# Reading a nanobody's contacts with an Acinetobacter DNA replication domain protein

The target is a DNA replication domain protein from Acinetobacter, possibly one domain of the full sequence: MKSLTVLELSKLYNINRQTIYNNIKKGILSKNSQNKIDLAEAIRVFGEPVKKQDVKEPVKIDSPNSAEVLLLRQQIDMLKNQLDDAKDREL

The starting binder is a nanobody, with residues numbered straight along the chain: QVQLVESGGGLVQAGGSLRLSCTASGRTFGMVEEAWFRQAPGKEREFLATVDVDVGYTYYMDSVKGRFTISRDKGKNTVYLQMDSLKPEDTAVYYCTAEFEDGDAYQYWGQGTQVTVSS

Predicted starting complex, target first:
Amino acid sequence: MKSLTVLELSKLYNINRQTIYNNIKKGILSKNSQNKIDLAEAIRVFGEPVKKQDVKEPVKIDSPNSAEVLLLRQQIDMLKNQLDDAKDREL
Amino acid sequence: QVQLVESGGGLVQAGGSLRLSCTASGRTFGMVEEAWFRQAPGKEREFLATVDVDVGYTYYMDSVKGRFTISRDKGKNTVYLQMDSLKPEDTAVYYCTAEFEDGDAYQYWGQGTQVTVSS
Repeated sequence: MKSLTVLELSKLYNINRQTIYNNIKKGILSKNSQNKIDLAEAIRVFGEPVKKQDVKEPVKIDSPNSAEVLLLRQQIDMLKNQLDDAKDREL
Repeated sequence: QVQLVESGGGLVQAGGSLRLSCTASGRTFGMVEEAWFRQAPGKEREFLATVDVDVGYTYYMDSVKGRFTISRDKGKNTVYLQMDSLKPEDTAVYYCTAEFEDGDAYQYWGQGTQVTVSS
């Protein structure tokens, strides 16, 4: 049975960790003996995860070379460079 | 890499108290949660208590709730487990571990500290 930590669940559902903690406090979610939450419980509470994988591929109708897509790609590249610089300082 | 070192274990009579420490060194940036586990002979390692370093949320398994208290000294990169009203069933090796923002959960463990509770 797959189990995830609070941090892993927050990333999977793109929700704040506090929301998950509140559900644990209310008894709606529970932690197992490995400090993890069963994914089946999380699905019952939050539904199937809506994943960014649904948008990994380009939109079939819109060209990946449209002006809007190109601008977003430029912004993503800039943020990746800033992230890499921050990781270097972290070391 | 982070290094975790547990200390404070020992022999104590039932009803007694111990305070365990876990000091993190090396790369501690990005730590989001610290947890205490224990492992008795012939059993699987089991979770006891945790603290979220950002939100301050603490959580305890029912077996230790009300007897154990987890706390942190941020200035020393140290988490503590205050264990009161100890029982022989608490005899185990106690381990600390951590979860980091960018890492898989619980990849780093200390060597553990032995707690022995006699009747």

Every structure and every verdict on binding here is computed from a modelled interface; none has been measured.

## CDR2 and CDR1, around the target's R17 and Y21

How does a design with D to M at position 52, in CDR2, fare against the target compared with the starting nanobody? It is predicted to fare worse. In the starting model, the binder's D52 forms a salt bridge with the target's R17, and it both hydrogen-bonds to and packs against Y21. M52 keeps only the packing on Y21. Methionine has no charge to offer an arginine, which probably accounts for the drop. The starting design remains the incumbent.

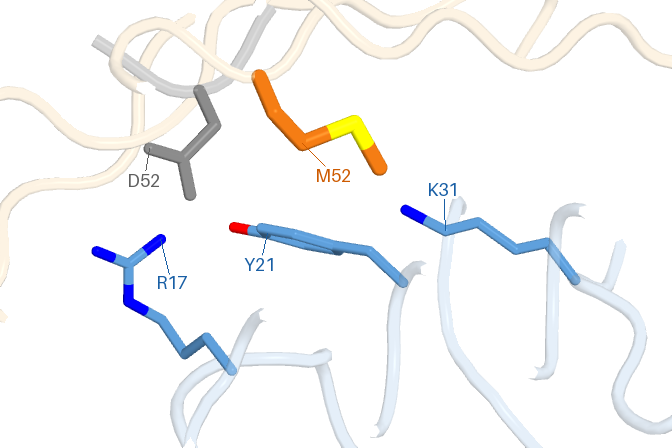
D52M in close-up, with the old side chain in gray, the new one in orange and the target's R17, Y21 and K31 in blue. Only one of the repeated predictions is pictured each time, with dashes for its possible hydrogen bonds; a bond that most other predictions lack is treated as absent in the text.

Would F to G at position 29, in CDR1, impair recognition of the target? Not according to the prediction: recognition holds about steady. F29 has no lasting contact with the target in the incumbent, and G29 has none either. Removing a whole aromatic ring matters little here, presumably because the ring was not touching the target to begin with. The incumbent is unchanged.

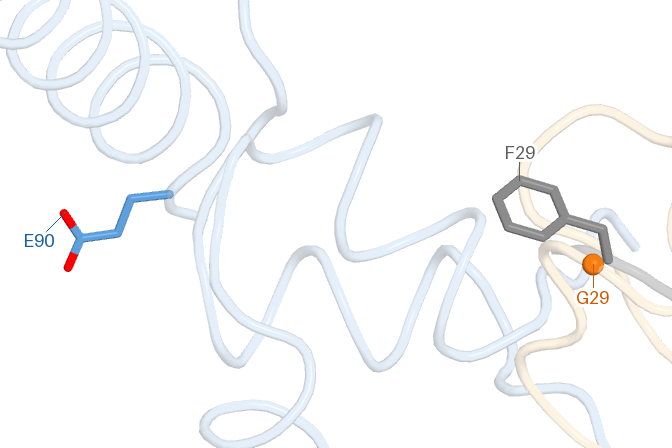
F29G in close-up, with the target's E90 drawn.

Would Y to F at position 57, in CDR2, make the binder better? Probably, yes: it is predicted to improve on the incumbent. Y57 packs on the target's Y21 alone, while F57 reaches Y21, I24 and K25. The two side chains differ only by a hydroxyl group, so the likely reading is that a less polar ring suits this patch. This design becomes the new incumbent, and F57 is carried forward.

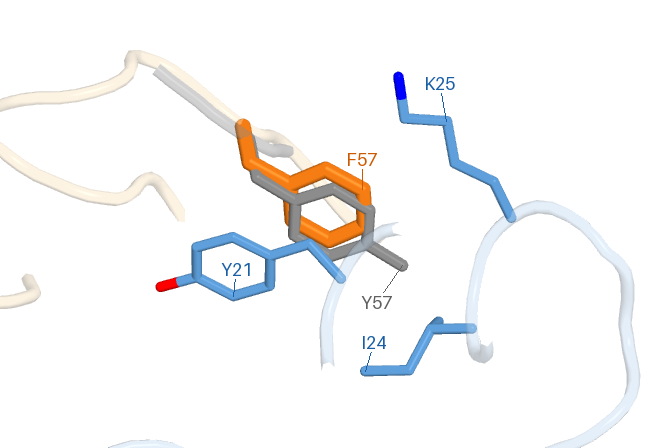
Y57F in close-up, with the old binder laid onto the new pose and the target's Y21, I24 and K25 drawn.

Is V to Q at position 55, also in CDR2, likely to make the binder stickier toward the target? No, it is predicted to be less sticky. V55 sits at the edge of contact with the target's Q18, and Q55 packs against that residue more fully. The contacts alone therefore do not explain the loss. One possible reason is that a polar side chain pays a cost here that the extra touch does not repay. The incumbent keeps V55.

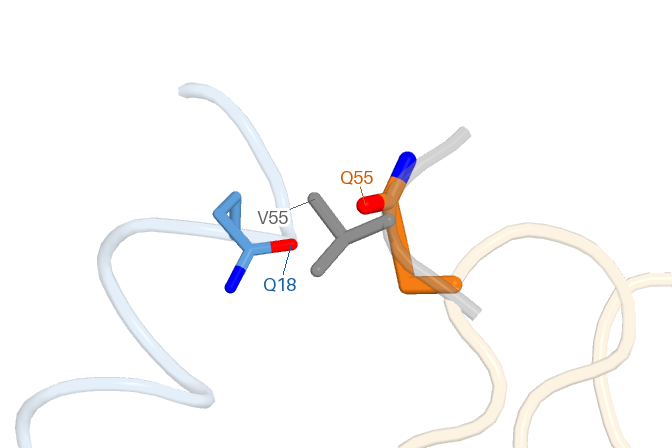
V55Q in close-up, with the target's Q18 drawn.

## CDR2 and CDR3 changed side by side

Take two replacements together, Y to K at position 59 in CDR2 and F to W at position 100 in CDR3: is the result a stronger or a weaker binder than the incumbent? Much weaker, by prediction, and the model finds no placement it can trust. In the incumbent, Y59 packs on the target's I24 and K31, while F100 only grazes L7. A lysine at 59 would bring positive charge toward the already positive K31, which may contribute. The pair was tried as one, however, so the blame cannot be divided. The incumbent stands.

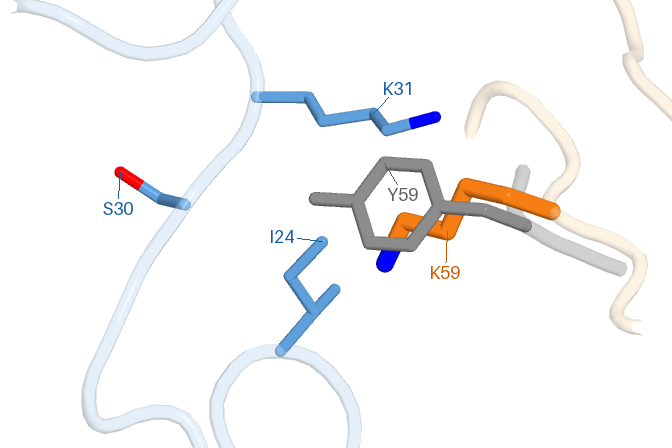
Y59K in close-up, with the target's I24, S30 and K31 drawn.

How does a design with F to W at position 57 compare with the incumbent? It is expected to fare far worse. F57 packs on the target's Y21, I24 and K25; W57 still packs on Y21 and picks up Q18, but loses the other two. Contacts fade elsewhere as well: V32 with R17, F47 with S33, and Y106 with T5. Tryptophan is aromatic too, so its extra bulk is the likelier problem. F57 stays in the incumbent.

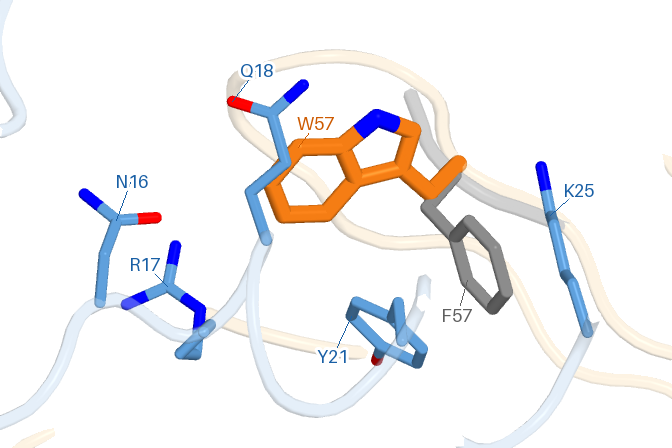
F57W in close-up, with the old binder laid onto the new pose and the target's N16, R17, Q18, Y21 and K25 drawn.

Would D to W at position 54 in CDR2, combined with E to F at position 99 in CDR3, impair recognition of the target? Yes, and severely, according to the prediction, which yields no reliable arrangement of the two chains. In the incumbent, D54 forms a salt bridge with the target's R17. E99 hydrogen-bonds to T5 and packs on T5 and L7, although it also lies close to the like-charged E8. Both replacements swap a negative charge for a large aromatic, which may be costly at one site or both; this design cannot say which. The incumbent is kept.

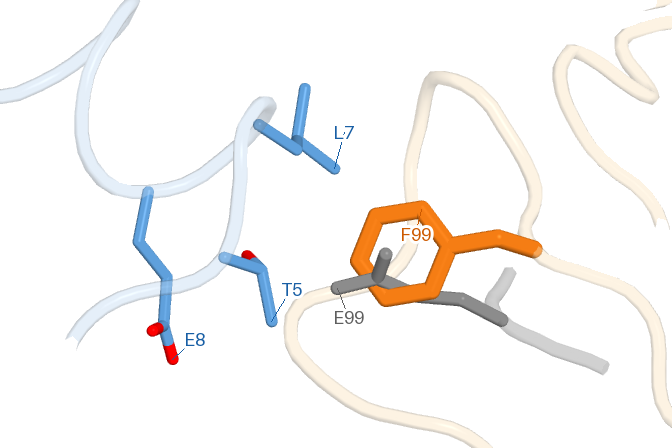
E99F in close-up, with the target's T5, L7 and E8 drawn.

## CDR1, facing the target's K31 and N35

Would A to N at position 35, in CDR1, make the binder better? Probably not; it is predicted to come out about level. The binder's A35 hardly meets the target's N35, whereas an asparagine in its place hydrogen-bonds to that residue. The binder's E33 also gains a hydrogen bond to the target's Y21, but T50 stops packing on the target's N35. The gains and the loss may roughly offset each other. The incumbent keeps A35.

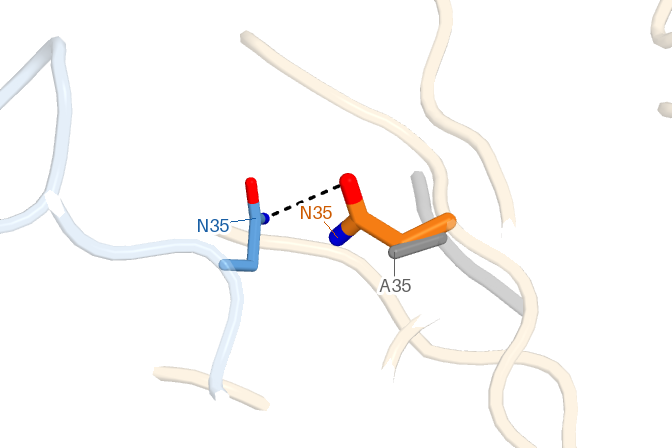
A35N in close-up, with the target's N35 drawn.

Is E to H at position 33, in CDR1, likely to make the binder stickier toward the target? No, it is predicted to be far less sticky, with no dependable placement on the target. In the incumbent, E33 forms a salt bridge with the target's K31 and a hydrogen bond to its N35. Histidine lacks the negative charge that pairs with lysine, a plausible reason for so large a loss. E33 remains in the incumbent.

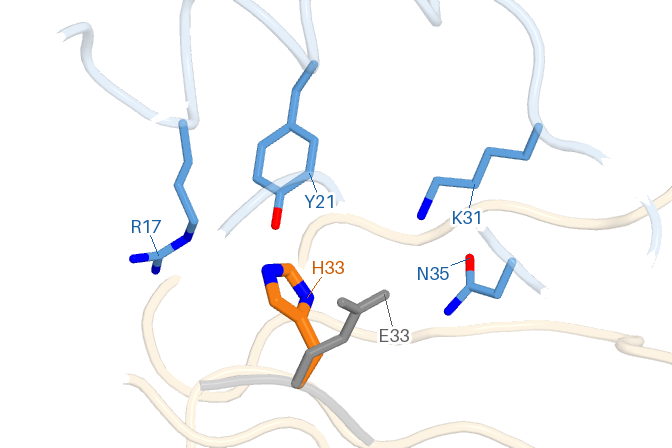
E33H in close-up, with the variant laid onto the earlier design's pose and the target's R17, Y21, K31 and N35 drawn.

## CDR2 beside R17, and CDR3 near L7

With D to P at position 54 and F to Y at position 100 made together, is the design a stronger or a weaker binder than the incumbent? Weaker, by prediction. D54's salt bridge with the target's R17 shrinks to a glancing touch from P54, and position 100 only brushes L7 before and after. V32 also stops packing on R17. In partial return, F37 packs on the target's N35, and the side chain of Y106 hydrogen-bonds to that residue's backbone. Losing a charge beside R17 may be part of the cost, but the two replacements are not separated. The incumbent holds its place.

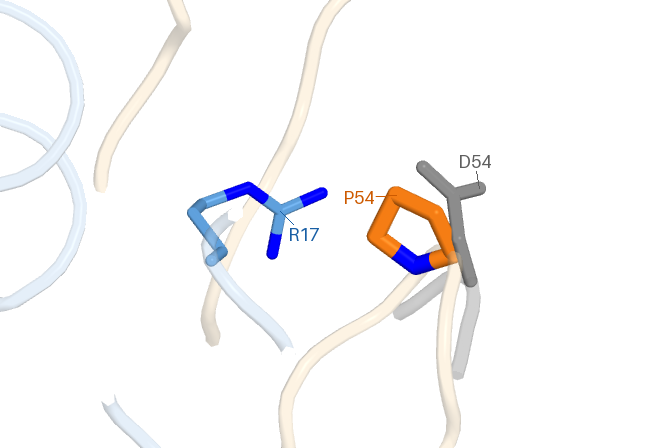
D54P in close-up, with the target's R17 drawn.

How does V to I at position 55 fare against the incumbent? It is predicted to fare better. V55 scarcely meets the target's Q18, while I55 packs on R17, Q18 and Y21. The salt bridge between D54 and R17 disappears from the model, yet the overall verdict still improves. Isoleucine is slightly larger than valine and just as nonpolar, so the added packing probably helps. This is the new incumbent, carrying both F57 and I55.

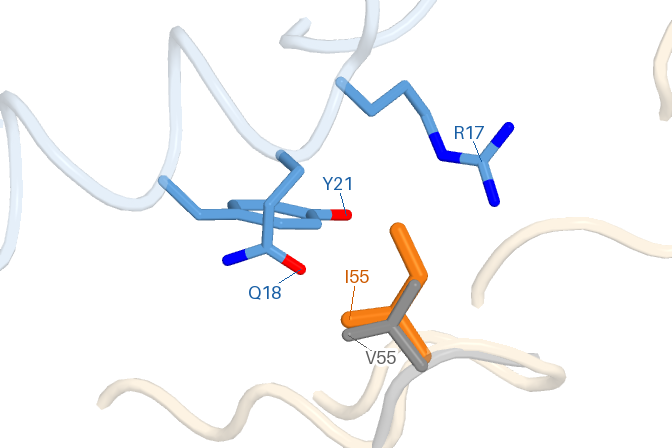
V55I in close-up, with the target's R17, Q18 and Y21 drawn.

## CDR1 and CDR2, from M31 to the target's K31

Would M to L at position 31, in CDR1, impair recognition of the target? Not by this prediction; recognition stays about where it was. Neither M31 nor L31 makes a lasting contact with the target. M61 no longer packs on the target's N32, but that loss does not visibly move the verdict. Exchanging one nonpolar side chain for another away from the contact surface would be expected to change little. The incumbent keeps M31.

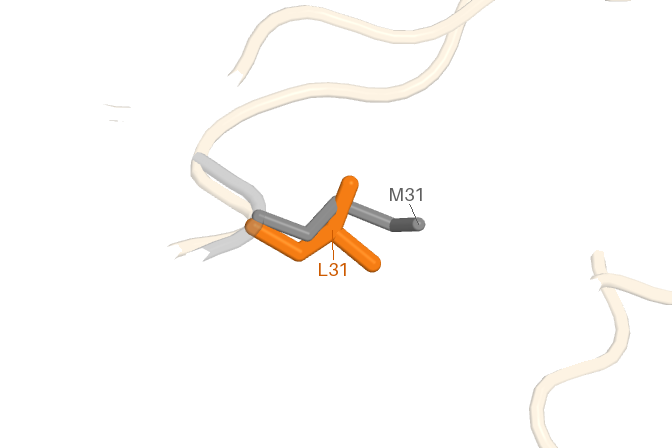
M31L in close-up, with the old binder laid onto the new pose and no target residue close enough to be drawn.

Would E to G at position 33 in CDR1, joined with E to A at position 101 in CDR3, make the binder better? Probably not; it looks far worse, and the model settles on no convincing placement. E33 brings its salt bridge with the target's K31 and its hydrogen bond to N35, while the backbone of E101 hydrogen-bonds to K11. Glycine has no side chain with which to replace E33's contacts, so that loss probably matters. The share due to E101 remains unknown. The incumbent stays put.

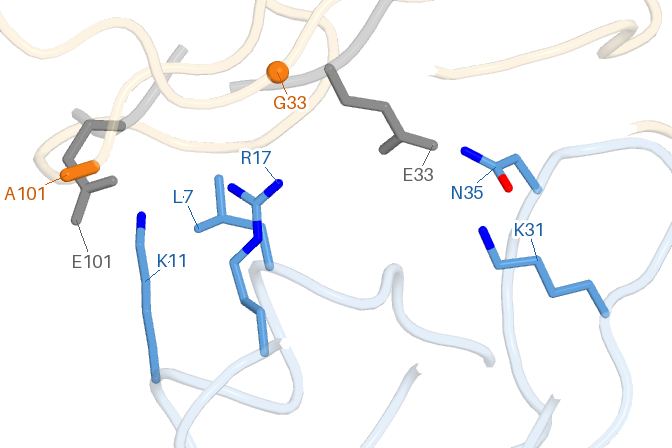
E33G and E101A in close-up, with the target's L7, K11, R17, K31 and N35 drawn.

Is Y to D at position 59, in CDR2, likely to make the binder stickier toward the target? No, it is predicted to be less sticky. Y59 packs on the target's I24 and K31; D59 gives that up for a salt bridge with K31. Meanwhile E33 loses its own salt bridge with K31, F47 no longer packs on S33, and T50 leaves N35. The new charge pair seems to replace an existing one rather than add to it, and the aromatic packing is gone. Y59 remains in the incumbent.

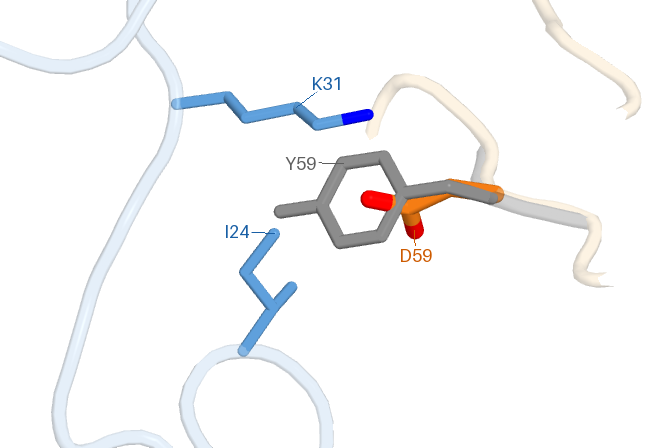
Y59D in close-up, with the old binder laid onto the new pose and the target's I24 and K31 drawn.

With F to A at position 57, is the design a stronger or a weaker binder than the incumbent? Much weaker, by prediction. F57 packs on the target's Y21, I24 and K25, and A57 holds on to Y21 only. Alanine is probably too small to fill the space the ring occupies. The incumbent keeps F57.

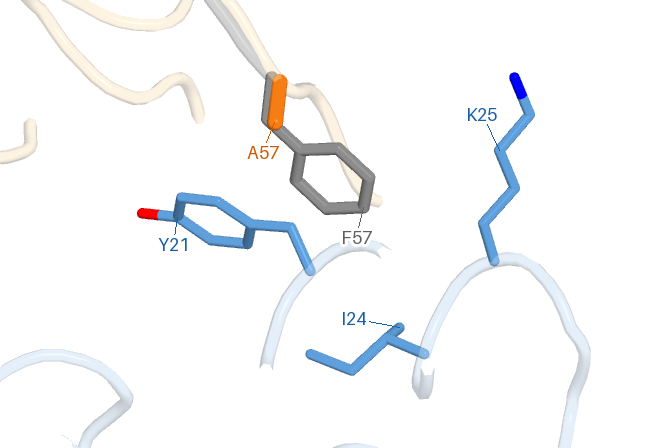
F57A in close-up, with the target's Y21, I24 and K25 drawn.

## The far part of CDR3

How does a design with D to Y at position 104 and A to I at position 105, both in CDR3, fare against the incumbent? It is predicted to fare better. D104 has no steady partner, while Y104 packs on the target's V59. A105 lightly touches T5 and E8, while I105 packs on L7 and E8. The whole pose shifts: F37 gains N35, F47 gains K31 and E101 gains L7. In exchange, T50 leaves N35, E101 loses its backbone hydrogen bond to K11, and Y106 leaves T5. Larger, less polar side chains probably help CDR3 cover this surface, though the two cannot be credited separately. This design becomes the incumbent.

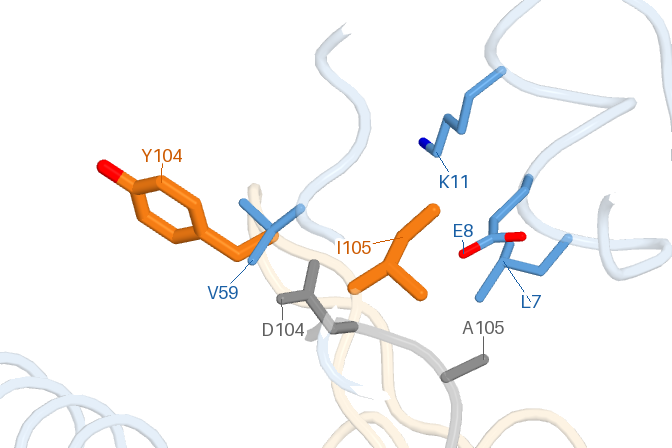
D104Y and A105I in close-up, with the old binder laid onto the new pose and the target's L7, E8, K11 and V59 drawn.

## The assembled interface

The overall best is this last design, carrying F57, I55, Y104 and I105, and it is predicted to bind far better than the starting nanobody: QVQLVESGGGLVQAGGSLRLSCTASGRTFGMVEEAWFRQAPGKEREFLATVDVDIGFTYYMDSVKGRFTISRDKGKNTVYLQMDSLKPEDTAVYYCTAEFEDGYIYQYWGQGTQVTVSS

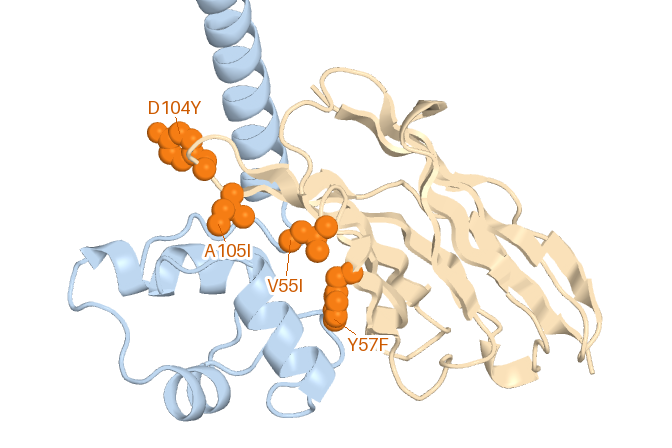
The whole final complex, with the target in pale blue, the binder in pale orange and the side chains that differ from the start shown as orange spheres.

## What this target wants from a binder

The predictions favor a binder that meets the target's positive residues with negative charge and covers the surface between them with well-sized nonpolar side chains. E33 pairs with K31 and D52 with R17 in the final model. Position 33 does badly as histidine, and again as glycine alongside a second change; position 52 suffers as methionine. Both are best left acidic.

Position 57 favors phenylalanine: tyrosine ranks lower, and tryptophan and alanine much lower. Position 55 favors a nonpolar side chain with some reach, isoleucine over valine, and not glutamine. Position 59 favors its tyrosine, since aspartate weakens the design even with a salt bridge to K31, and lysine appears only in a failed pair.

In CDR3, tyrosine at 104 and isoleucine at 105 are favored as a pair. E99, E101 and D54 call for caution, because they were changed only in combination. D54's salt bridge is also absent from the final model, so its own value is unclear. Positions 29 and 31 look tolerant of the single changes tried, as does position 35, where a new hydrogen bond brings no predicted gain.

The broader lesson is to judge a contact by what it costs as well as what it adds. On these predictions, the changes to avoid are those that remove the acids facing R17 and K31, put a polar group at 55, or make the side chain at 57 too large or too small.